# Nanobody mutations against a response regulator from Nitrososphaeria

The only cysteine in the target, a response regulator from Nitrososphaeria, lies on a beta strand flanked by helices, and its backbone is within reach of a nanobody (VHH). All structures and binding outcomes described here are computed predictions, not assay measurements.

Target sequence, possibly a single domain of the protein: MNTIMKVLIVDDNQDITGLLSKFLKAKGFENVVTNDPRDGLERIKEENYDVVLLDISMPEMSGIDIIQTLEREKILKDQKIVIFSATAFTTSQINDLLKKEGIQGCLKKPIQLNELLTAITS

Starting nanobody: QLQLVESGGGLVQAGGSLRLSCTASGRTRVQGWFRQGPGKEREFVALIMWEHGRTYYADSVKGRFTISRDNAKNTLYLQMNSLKSEDTAVYYCAAPYRFVTDVDLFAYWGKGTRVTVSS

Structure prediction before any mutation:
């Protein structure tokens, strides 16, 4: 059963999501973009995505808040989340997230597209 | 619980060569070498992505050190050529919990193997 991977991109930066969406589409992935973390959370809960690309640096409702909500609702373990991080988070904070079932990796901004592909396809 | 075991350290004359090995108890997607010289903080040396074989090196070792792997033996290598006294350090094999390329996120560490470069 060969299926096209469907990717959700959650990042408040429209330039980043636009670039990533075009790149992933060119590589044959279906993808959905949201620049609103609340919409991102609802989509994760209501729809099936093969991978979620999640910026944890978003203001107001961070990606950490999304991860914690998914964990509290016991659906995090069923996800495949790749985190986008900035330098504001400590290594301890990021590694605490990376220990969680459902978190597959972490890419440091600025995102290198070849590393993104590696994170998604593994 | 990933376990990493380094070997191959020793005493070598400046200009010489040495090959370090690291066996891993399980598969990893990224693995690397770090070192800590006398009185210095631990520093990054090299890393490799197992899936594609892509490598990254610290500027201080580019052209002299080569990281490589043997997938059948689940073993990481560091070939060190043109050794200098500044390369004297304890060398550590390390890996992260999940796929990362930020070396600050590496979390599994071996006990290290000592390399001493004499003049």
């Amino acid at each position: 059963m060969n299926t096209i991977m469907k990717v959700l991109i959650v990042d408040d930066n429209q330039d980043i999501t636009g670039l990533l969406s075009k790149f992933l589409k060119a590589k044959g992935f279906e993808n959905v973009v949201t620049n609103d973390p609340r919409d991102g959370l609802e989509r994760i809960k209501e729809e099936n995505y093969d991978v979620v690309l999640l910026d944890i640096s978003m203001p107001e409702m961070s990606g950490i808040d999304i991860i914690q909500t998914l964990e509290r609702e016991k659906i995090l373990k069923d996800q495949k989340i790749v985190i986008f991080s900035a330098t504001a988070f400590t290594t301890s904070q990021i590694n605490d997230l990376l220990k969680k079932e459902g978190i597959q990796g972490c890419l440091k901004k600025p995102i290198q597209l070849n590393e993104l592909l590696t994170a998604i396809t593994s | 619980q990933l376990q990493l075991v380094e070997s191959g350290g020793g005493l070598v004359q400046a200009g010489g060569s040495l090959r370090l090995s690291c066996t891993a108890s399980g598969r990893t997607r990224v693995q690397g070498w770090f070192r800590q010289g006398p009185g210095k903080e631990r520093e990054f040396v090299a890393l490799i992505m197992w899936e594609h074989g892509r490598t990254y090196y610290a500027d201080s070792v580019k052209g002299r050190f080569t990281i490589s792997r043997d997938n059948a033996k689940n073993t990481l290598y560091l070939q060190m050529n043109s050794l200098k006294s500044e390369d004297t350090a304890v060398y550590y094999c390390a890996a992260p919990y999940r796929f990362v390329t930020d070396v600050d996120l590496f979390a599994y560490w071996g006990k290290g193997t000592r390399v001493t470069v004499s003049s």

Residues are numbered sequentially along each chain, without an antibody numbering scheme. At the start, the binder's third complementarity-determining region (CDR3) pairs with the backbone of that cysteine, Cys106. It also reaches the target helices on either side, one carrying Thr91 to Lys99 and the other Asn114 to Thr121. Each round alters the parent sequence, meaning the best design so far, and is judged against it.

Round 1. The mutation p.Leu105Ile changes a CDR3 leucine that rests against target Thr91 and Ile94. The variant scores far below the parent sequence, and no reliable binding pose emerges. Isoleucine is similar in size and hydrophobicity but branches closer to the backbone, so shape probably matters here. The leucine stays.

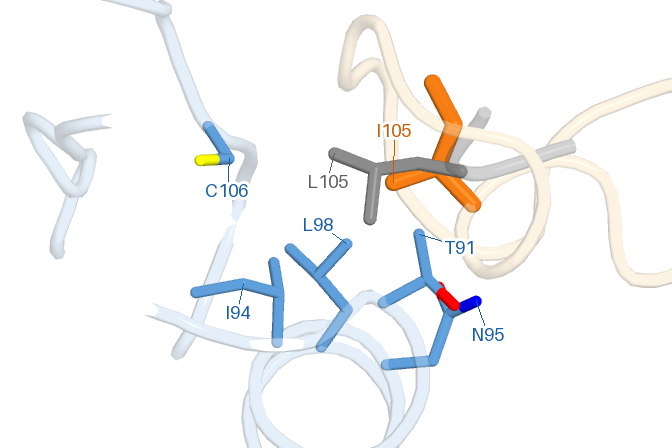
Binder p.Leu105Ile overlaid on the parent pose, with the old side chain gray, the new one orange, and target residues including Thr91 and Ile94 blue. Here and below, any dashes link polar atoms that lie close in one sampled model; the text follows the consensus of the predictions, so the two can differ.

Round 2. Here p.Arg29Ser in CDR1 is combined with p.Asp104His in CDR3. The arginine hydrogen-bonds to target Ser122 and the Thr118 backbone, while the aspartate only grazes target Thr91. Predicted binding is improved, and both mutations enter the parent sequence. Binder Ser29 has no consistent partner, His104 remains peripheral, and Met49 stops packing against target Glu115. These contacts do not explain the gain.

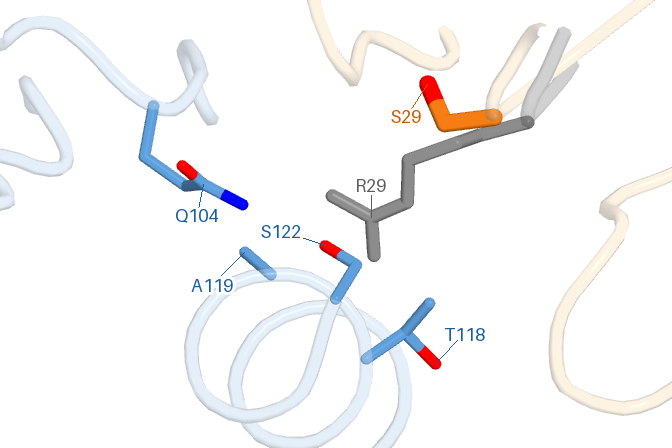
Binder p.Arg29Ser with target Gln104, Thr118, Ala119 and Ser122.

Round 3. The mutations p.Arg98Lys and p.Phe99Trp alter neighbours in CDR3. The arginine lies against target Leu98, Ile103 and Gln104, bonding to the Ile103 backbone. The phenylalanine pairs its backbone with target Cys106 and covers Leu107, Thr118 and Ala119. The modelled interface improves, and both are carried forward. The lysine hydrogen-bonds to the backbones of target Leu98, Lys100 and Ile103, while the tryptophan adds a backbone bond to target Gln104 and packing against Glu115. Binder His52 also gains bonds to target Thr121 and Ser122. An ammonium group plausibly suits the loop's carbonyls, and a broader ring may fill more space, but their contributions cannot be separated.

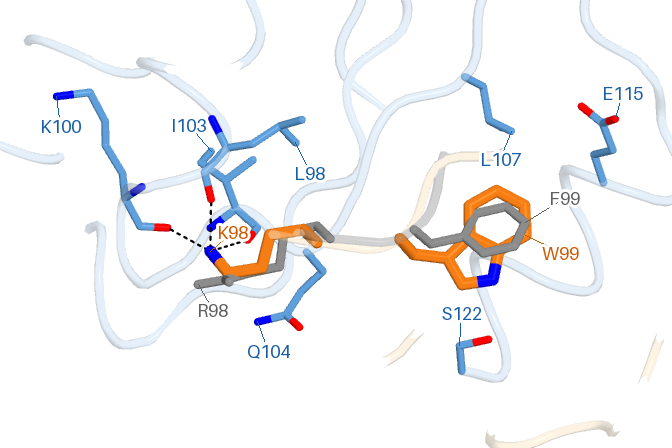
Binder p.Arg98Lys and p.Phe99Trp with target residues including Leu98, Lys100, Ile103, Gln104 and Glu115.

Round 4. The mutation p.Met49Tyr replaces a methionine that just brushes target Thr118, and p.Trp99Ser removes the ring lying between the target's strand and helix. Predicted binding is much weaker, so neither is kept. The variant cannot be placed on the target with confidence. Lost aromatic packing is a likely cause, although the bulky tyrosine may contribute.

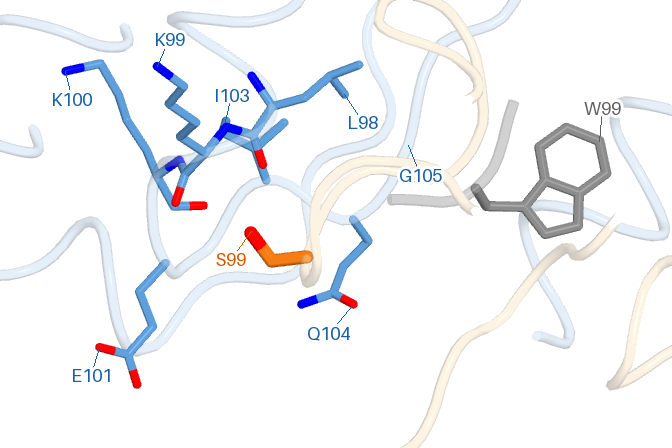
Binder p.Trp99Ser overlaid on the parent pose, with target residues including Ile103, Gln104 and Gly105.

Round 5. With p.Leu105Lys, a positive charge replaces the leucine beside target Thr91 and Ile94. The modelled interface deteriorates sharply, and the parent sequence stands. No dependable pose is found, perhaps because a flexible, charged side chain cannot reproduce leucine's nonpolar fit.

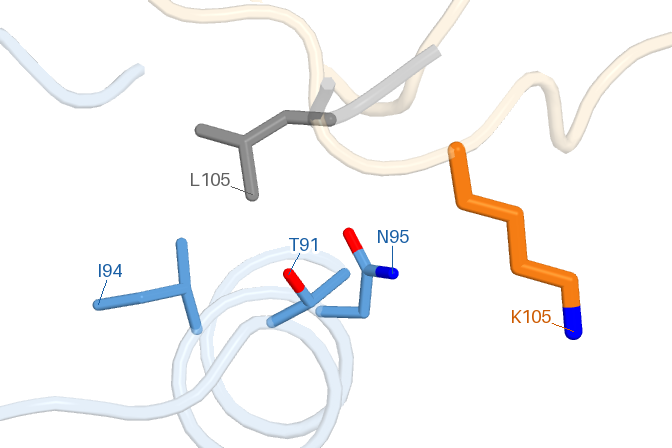
Binder p.Leu105Lys with target Thr91, Ile94 and Asn95.

Round 6. This variant pairs p.Tyr56Lys with p.Leu105Ser. The tyrosine, at the edge of CDR2, skims target Asn114 and Glu115, and the leucine meets target Thr91 and Ile94. The pair scores far below the parent sequence and is dropped. Its pose is uncertain. A small polar serine probably forfeits the leucine's packing, but an effect of the lysine cannot be excluded.

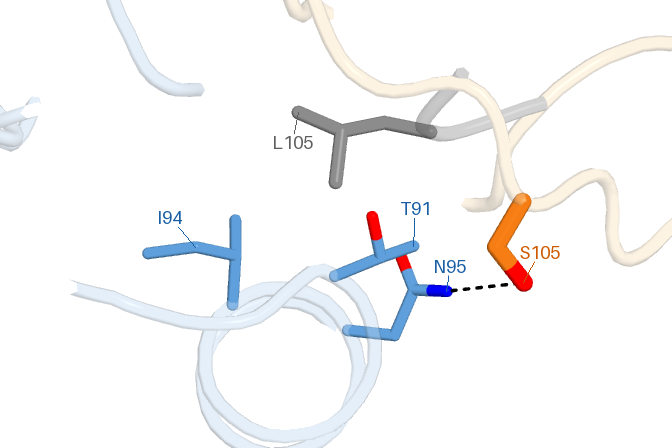
Binder p.Leu105Ser with target Thr91, Ile94 and Asn95.

Round 7. The single mutation p.Tyr56Val shortens the side chain that lightly touches target Asn114 and Glu115. Predicted binding is stronger, and this variant becomes the parent sequence. The valine makes no persistent target contact, and binder His52 loses its bond to target Ser122. The tyrosine appears dispensable, though the contacts leave the improvement unexplained.

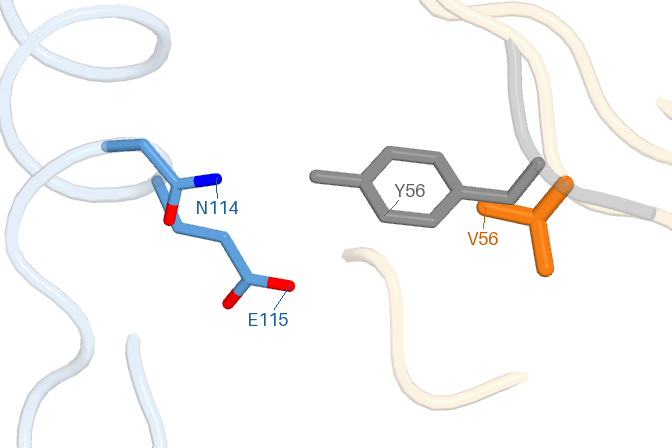
Binder p.Tyr56Val with target Asn114 and Glu115.

Round 8. The mutation p.His104Asp restores the starting residue where histidine scarcely reaches target Thr91. Predicted binding is essentially unchanged, and the parent sequence keeps histidine. The aspartate is equally peripheral. This suggests that the gain in round 2 owes more to p.Arg29Ser, although other positions have changed since.

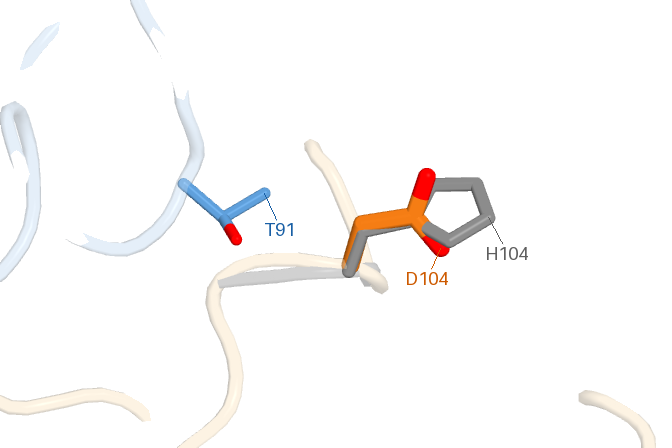
Binder p.His104Asp with target Thr91.

Round 9. Next, p.Arg54Thr in CDR2 accompanies p.Tyr97Arg in CDR3. The original arginine hydrogen-bonds to target Thr118, and the tyrosine lies across target Asn95, Leu98 and Lys99. Predicted binding is greatly reduced, and the pair is discarded. Binder Thr54 only grazes target Asn114, and binder Lys98 loses its packing against target Ile103. The new Arg97 still touches target Lys99 but brings like charges together, so repulsion and lost ring packing are plausible causes.

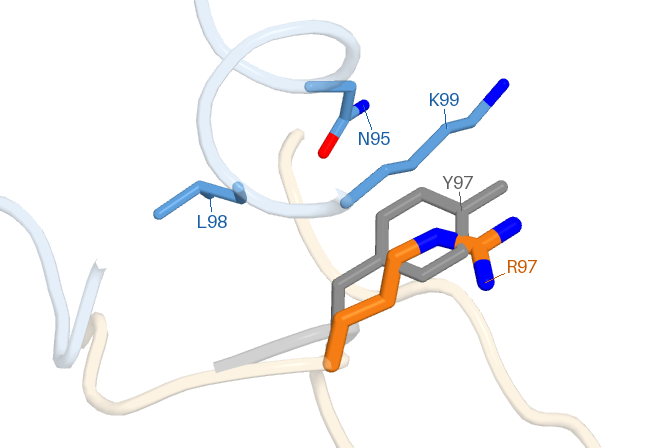
Binder p.Tyr97Arg with target Asn95, Leu98 and Lys99.

Round 10. The mutation p.Leu105Glu substitutes an acid for the leucine, which contacts target Thr91 and Ile94 and now also bonds through its backbone to target Asn95. The variant scores far below the parent sequence and is set aside, with no trustworthy pose. Since either charge and even isoleucine fare poorly, the position seems to require both nonpolar character and leucine's shape.

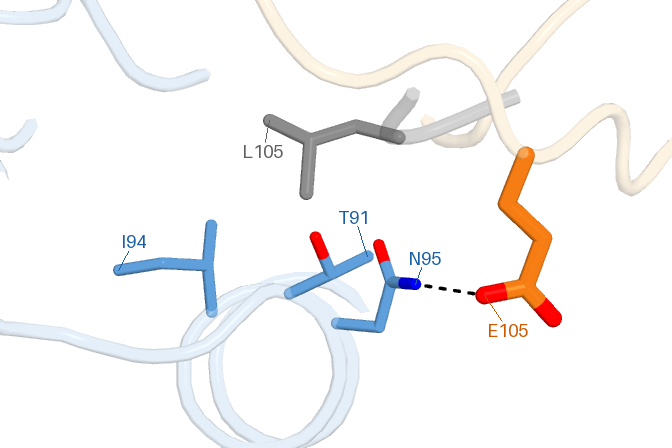
Binder p.Leu105Glu with target Thr91, Ile94 and Asn95.

Round 11. Now p.Arg54Thr is made alone, replacing the arginine that bonds to target Thr118. It scores about level with the parent sequence, which is retained. The threonine has no lasting target contact, so that hydrogen bond appears to contribute little. The comparison points to p.Tyr97Arg as the main source of the loss in round 9.

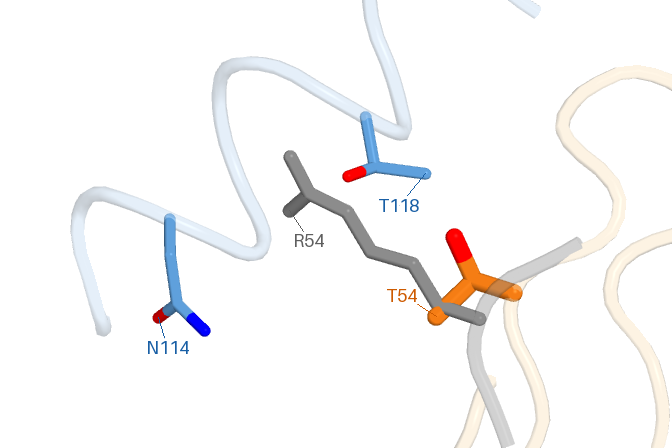
Binder p.Arg54Thr with target Asn114 and Thr118.

Round 12. The mutations p.His52Ser and p.Lys98Arg come together. The CDR2 histidine sits against target Thr118 and Thr121, bonding to the latter, while the lysine bonds to the backbones of target Leu98, Lys100 and Ile103. The modelled interface deteriorates greatly, and neither is adopted. Binder Ser52 hardly reaches target Thr118. The arginine preserves the lysine's contacts except the bond to target Leu98. Either loss could matter, and this variant cannot distinguish them.

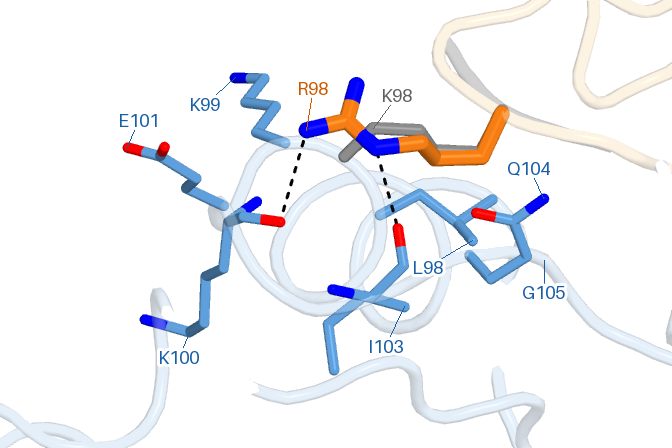
Binder p.Lys98Arg with target residues including Leu98, Lys100, Ile103 and Gln104.

Round 13. With p.Trp99Glu, an acid replaces the tryptophan that covers target Leu107, Glu115, Thr118 and Ala119, pairs with the Gln104 and Cys106 backbones, and now bonds to Ser122. Predicted binding is far weaker, so the tryptophan remains. No convincing pose results. Glutamate presumably covers the nonpolar surface poorly and may be repelled by target Glu115.

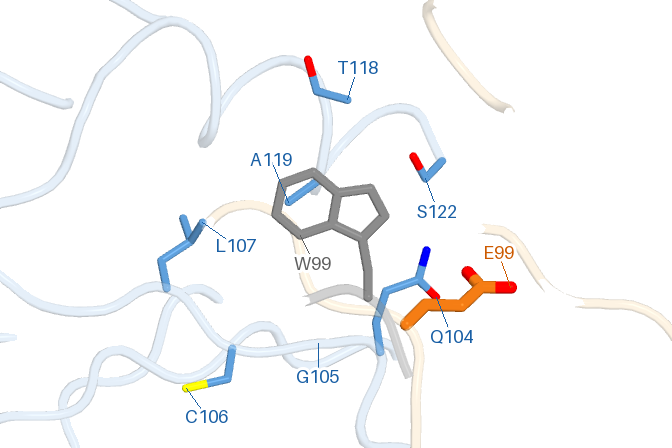
Binder p.Trp99Glu overlaid on the parent pose, with target residues including Cys106, Leu107, Thr118 and Ala119.

Round 14. In CDR3, p.Tyr97Leu removes the ring lying on target Asn95, Leu98 and Lys99, while p.Val100Tyr enlarges the residue against target Cys106. The combination scores far below the parent sequence and is not kept. Its placement is unreliable. Lost coverage of the helix, crowding at the cysteine, or both could be responsible.

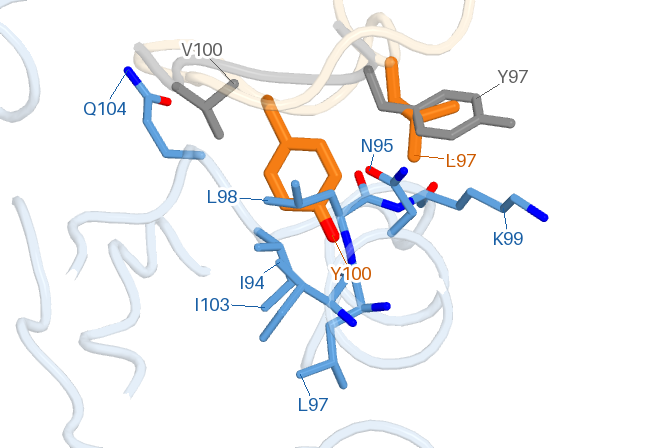
Binder p.Tyr97Leu and p.Val100Tyr overlaid on the parent pose, with target residues including Ile94, Asn95, Leu98 and Lys99.

Round 15. The mutation p.Trp99Leu puts a smaller hydrophobic residue in place of the ring spanning target Leu107, Glu115, Thr118 and Ala119. Predicted binding is sharply reduced, and the parent sequence stands. The leucine retains only the backbone bond to target Cys106 and packing against Thr118 and Ala119. Binder Met49, Lys98 and Val100 also lose packing contacts. Hydrophobicity alone thus seems insufficient, and a broad ring may help to seat the surrounding residues.

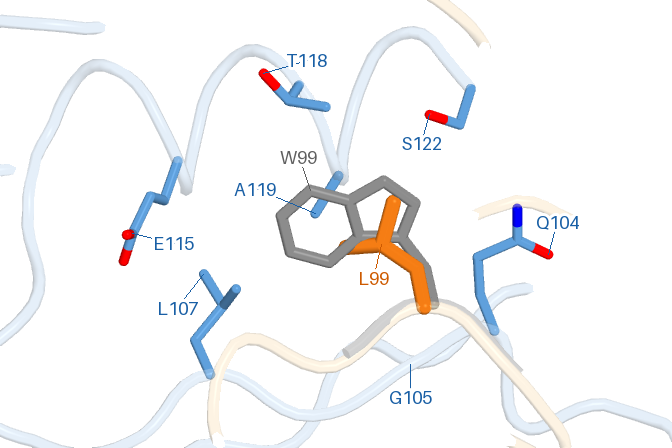
Binder p.Trp99Leu with target residues including Leu107, Glu115, Thr118 and Ala119.

The best design in this ranked series comes from round 7 and carries p.Arg29Ser, p.Tyr56Val, p.Arg98Lys, p.Phe99Trp and p.Asp104His. It scores far above the starting nanobody, and its interface is predicted with moderate confidence.

Final nanobody: QLQLVESGGGLVQAGGSLRLSCTASGRTSVQGWFRQGPGKEREFVALIMWEHGRTVYADSVKGRFTISRDNAKNTLYLQMNSLKSEDTAVYYCAAPYKWVTDVHLFAYWGKGTRVTVSS

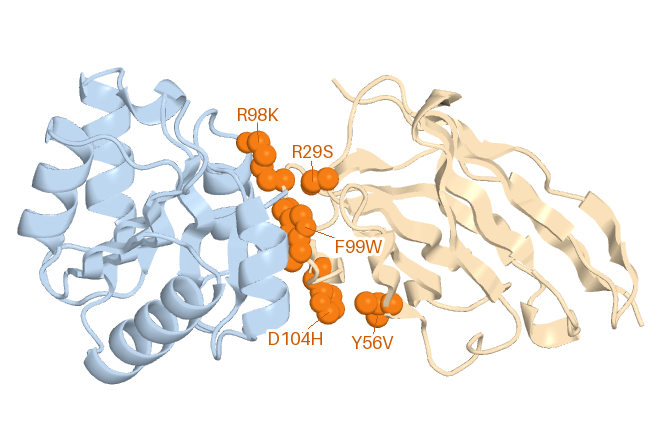
The whole final complex, with the target pale blue, the binder pale orange, and side chains that differ from the start as orange spheres.

Against this target, the predictions favor a CDR3 that pairs with the backbone around target Cys106 and packs against both flanking helices. They prefer a large aromatic residue at binder position 99, tryptophan in the best design, beside a lysine at 98 that bonds to the target's backbone. Leucine is favored at binder position 105, against target Thr91 and Ile94, and tyrosine at binder position 97, farther along that target helix. Binder His52, Val100 and Thr101 add contacts with target Thr121, Cys106 and Glu115 respectively, although none is tested alone.

The periphery is more permissive: binder positions 54 and 104 tolerate the alternatives tried, and smaller residues at 29 and 56 accompany stronger predicted binding. The changes to avoid, according to the predictions, are a nonaromatic residue at binder position 99, a charged, polar or differently branched residue at 105, and a positive charge at 97, where it faces target Lys99.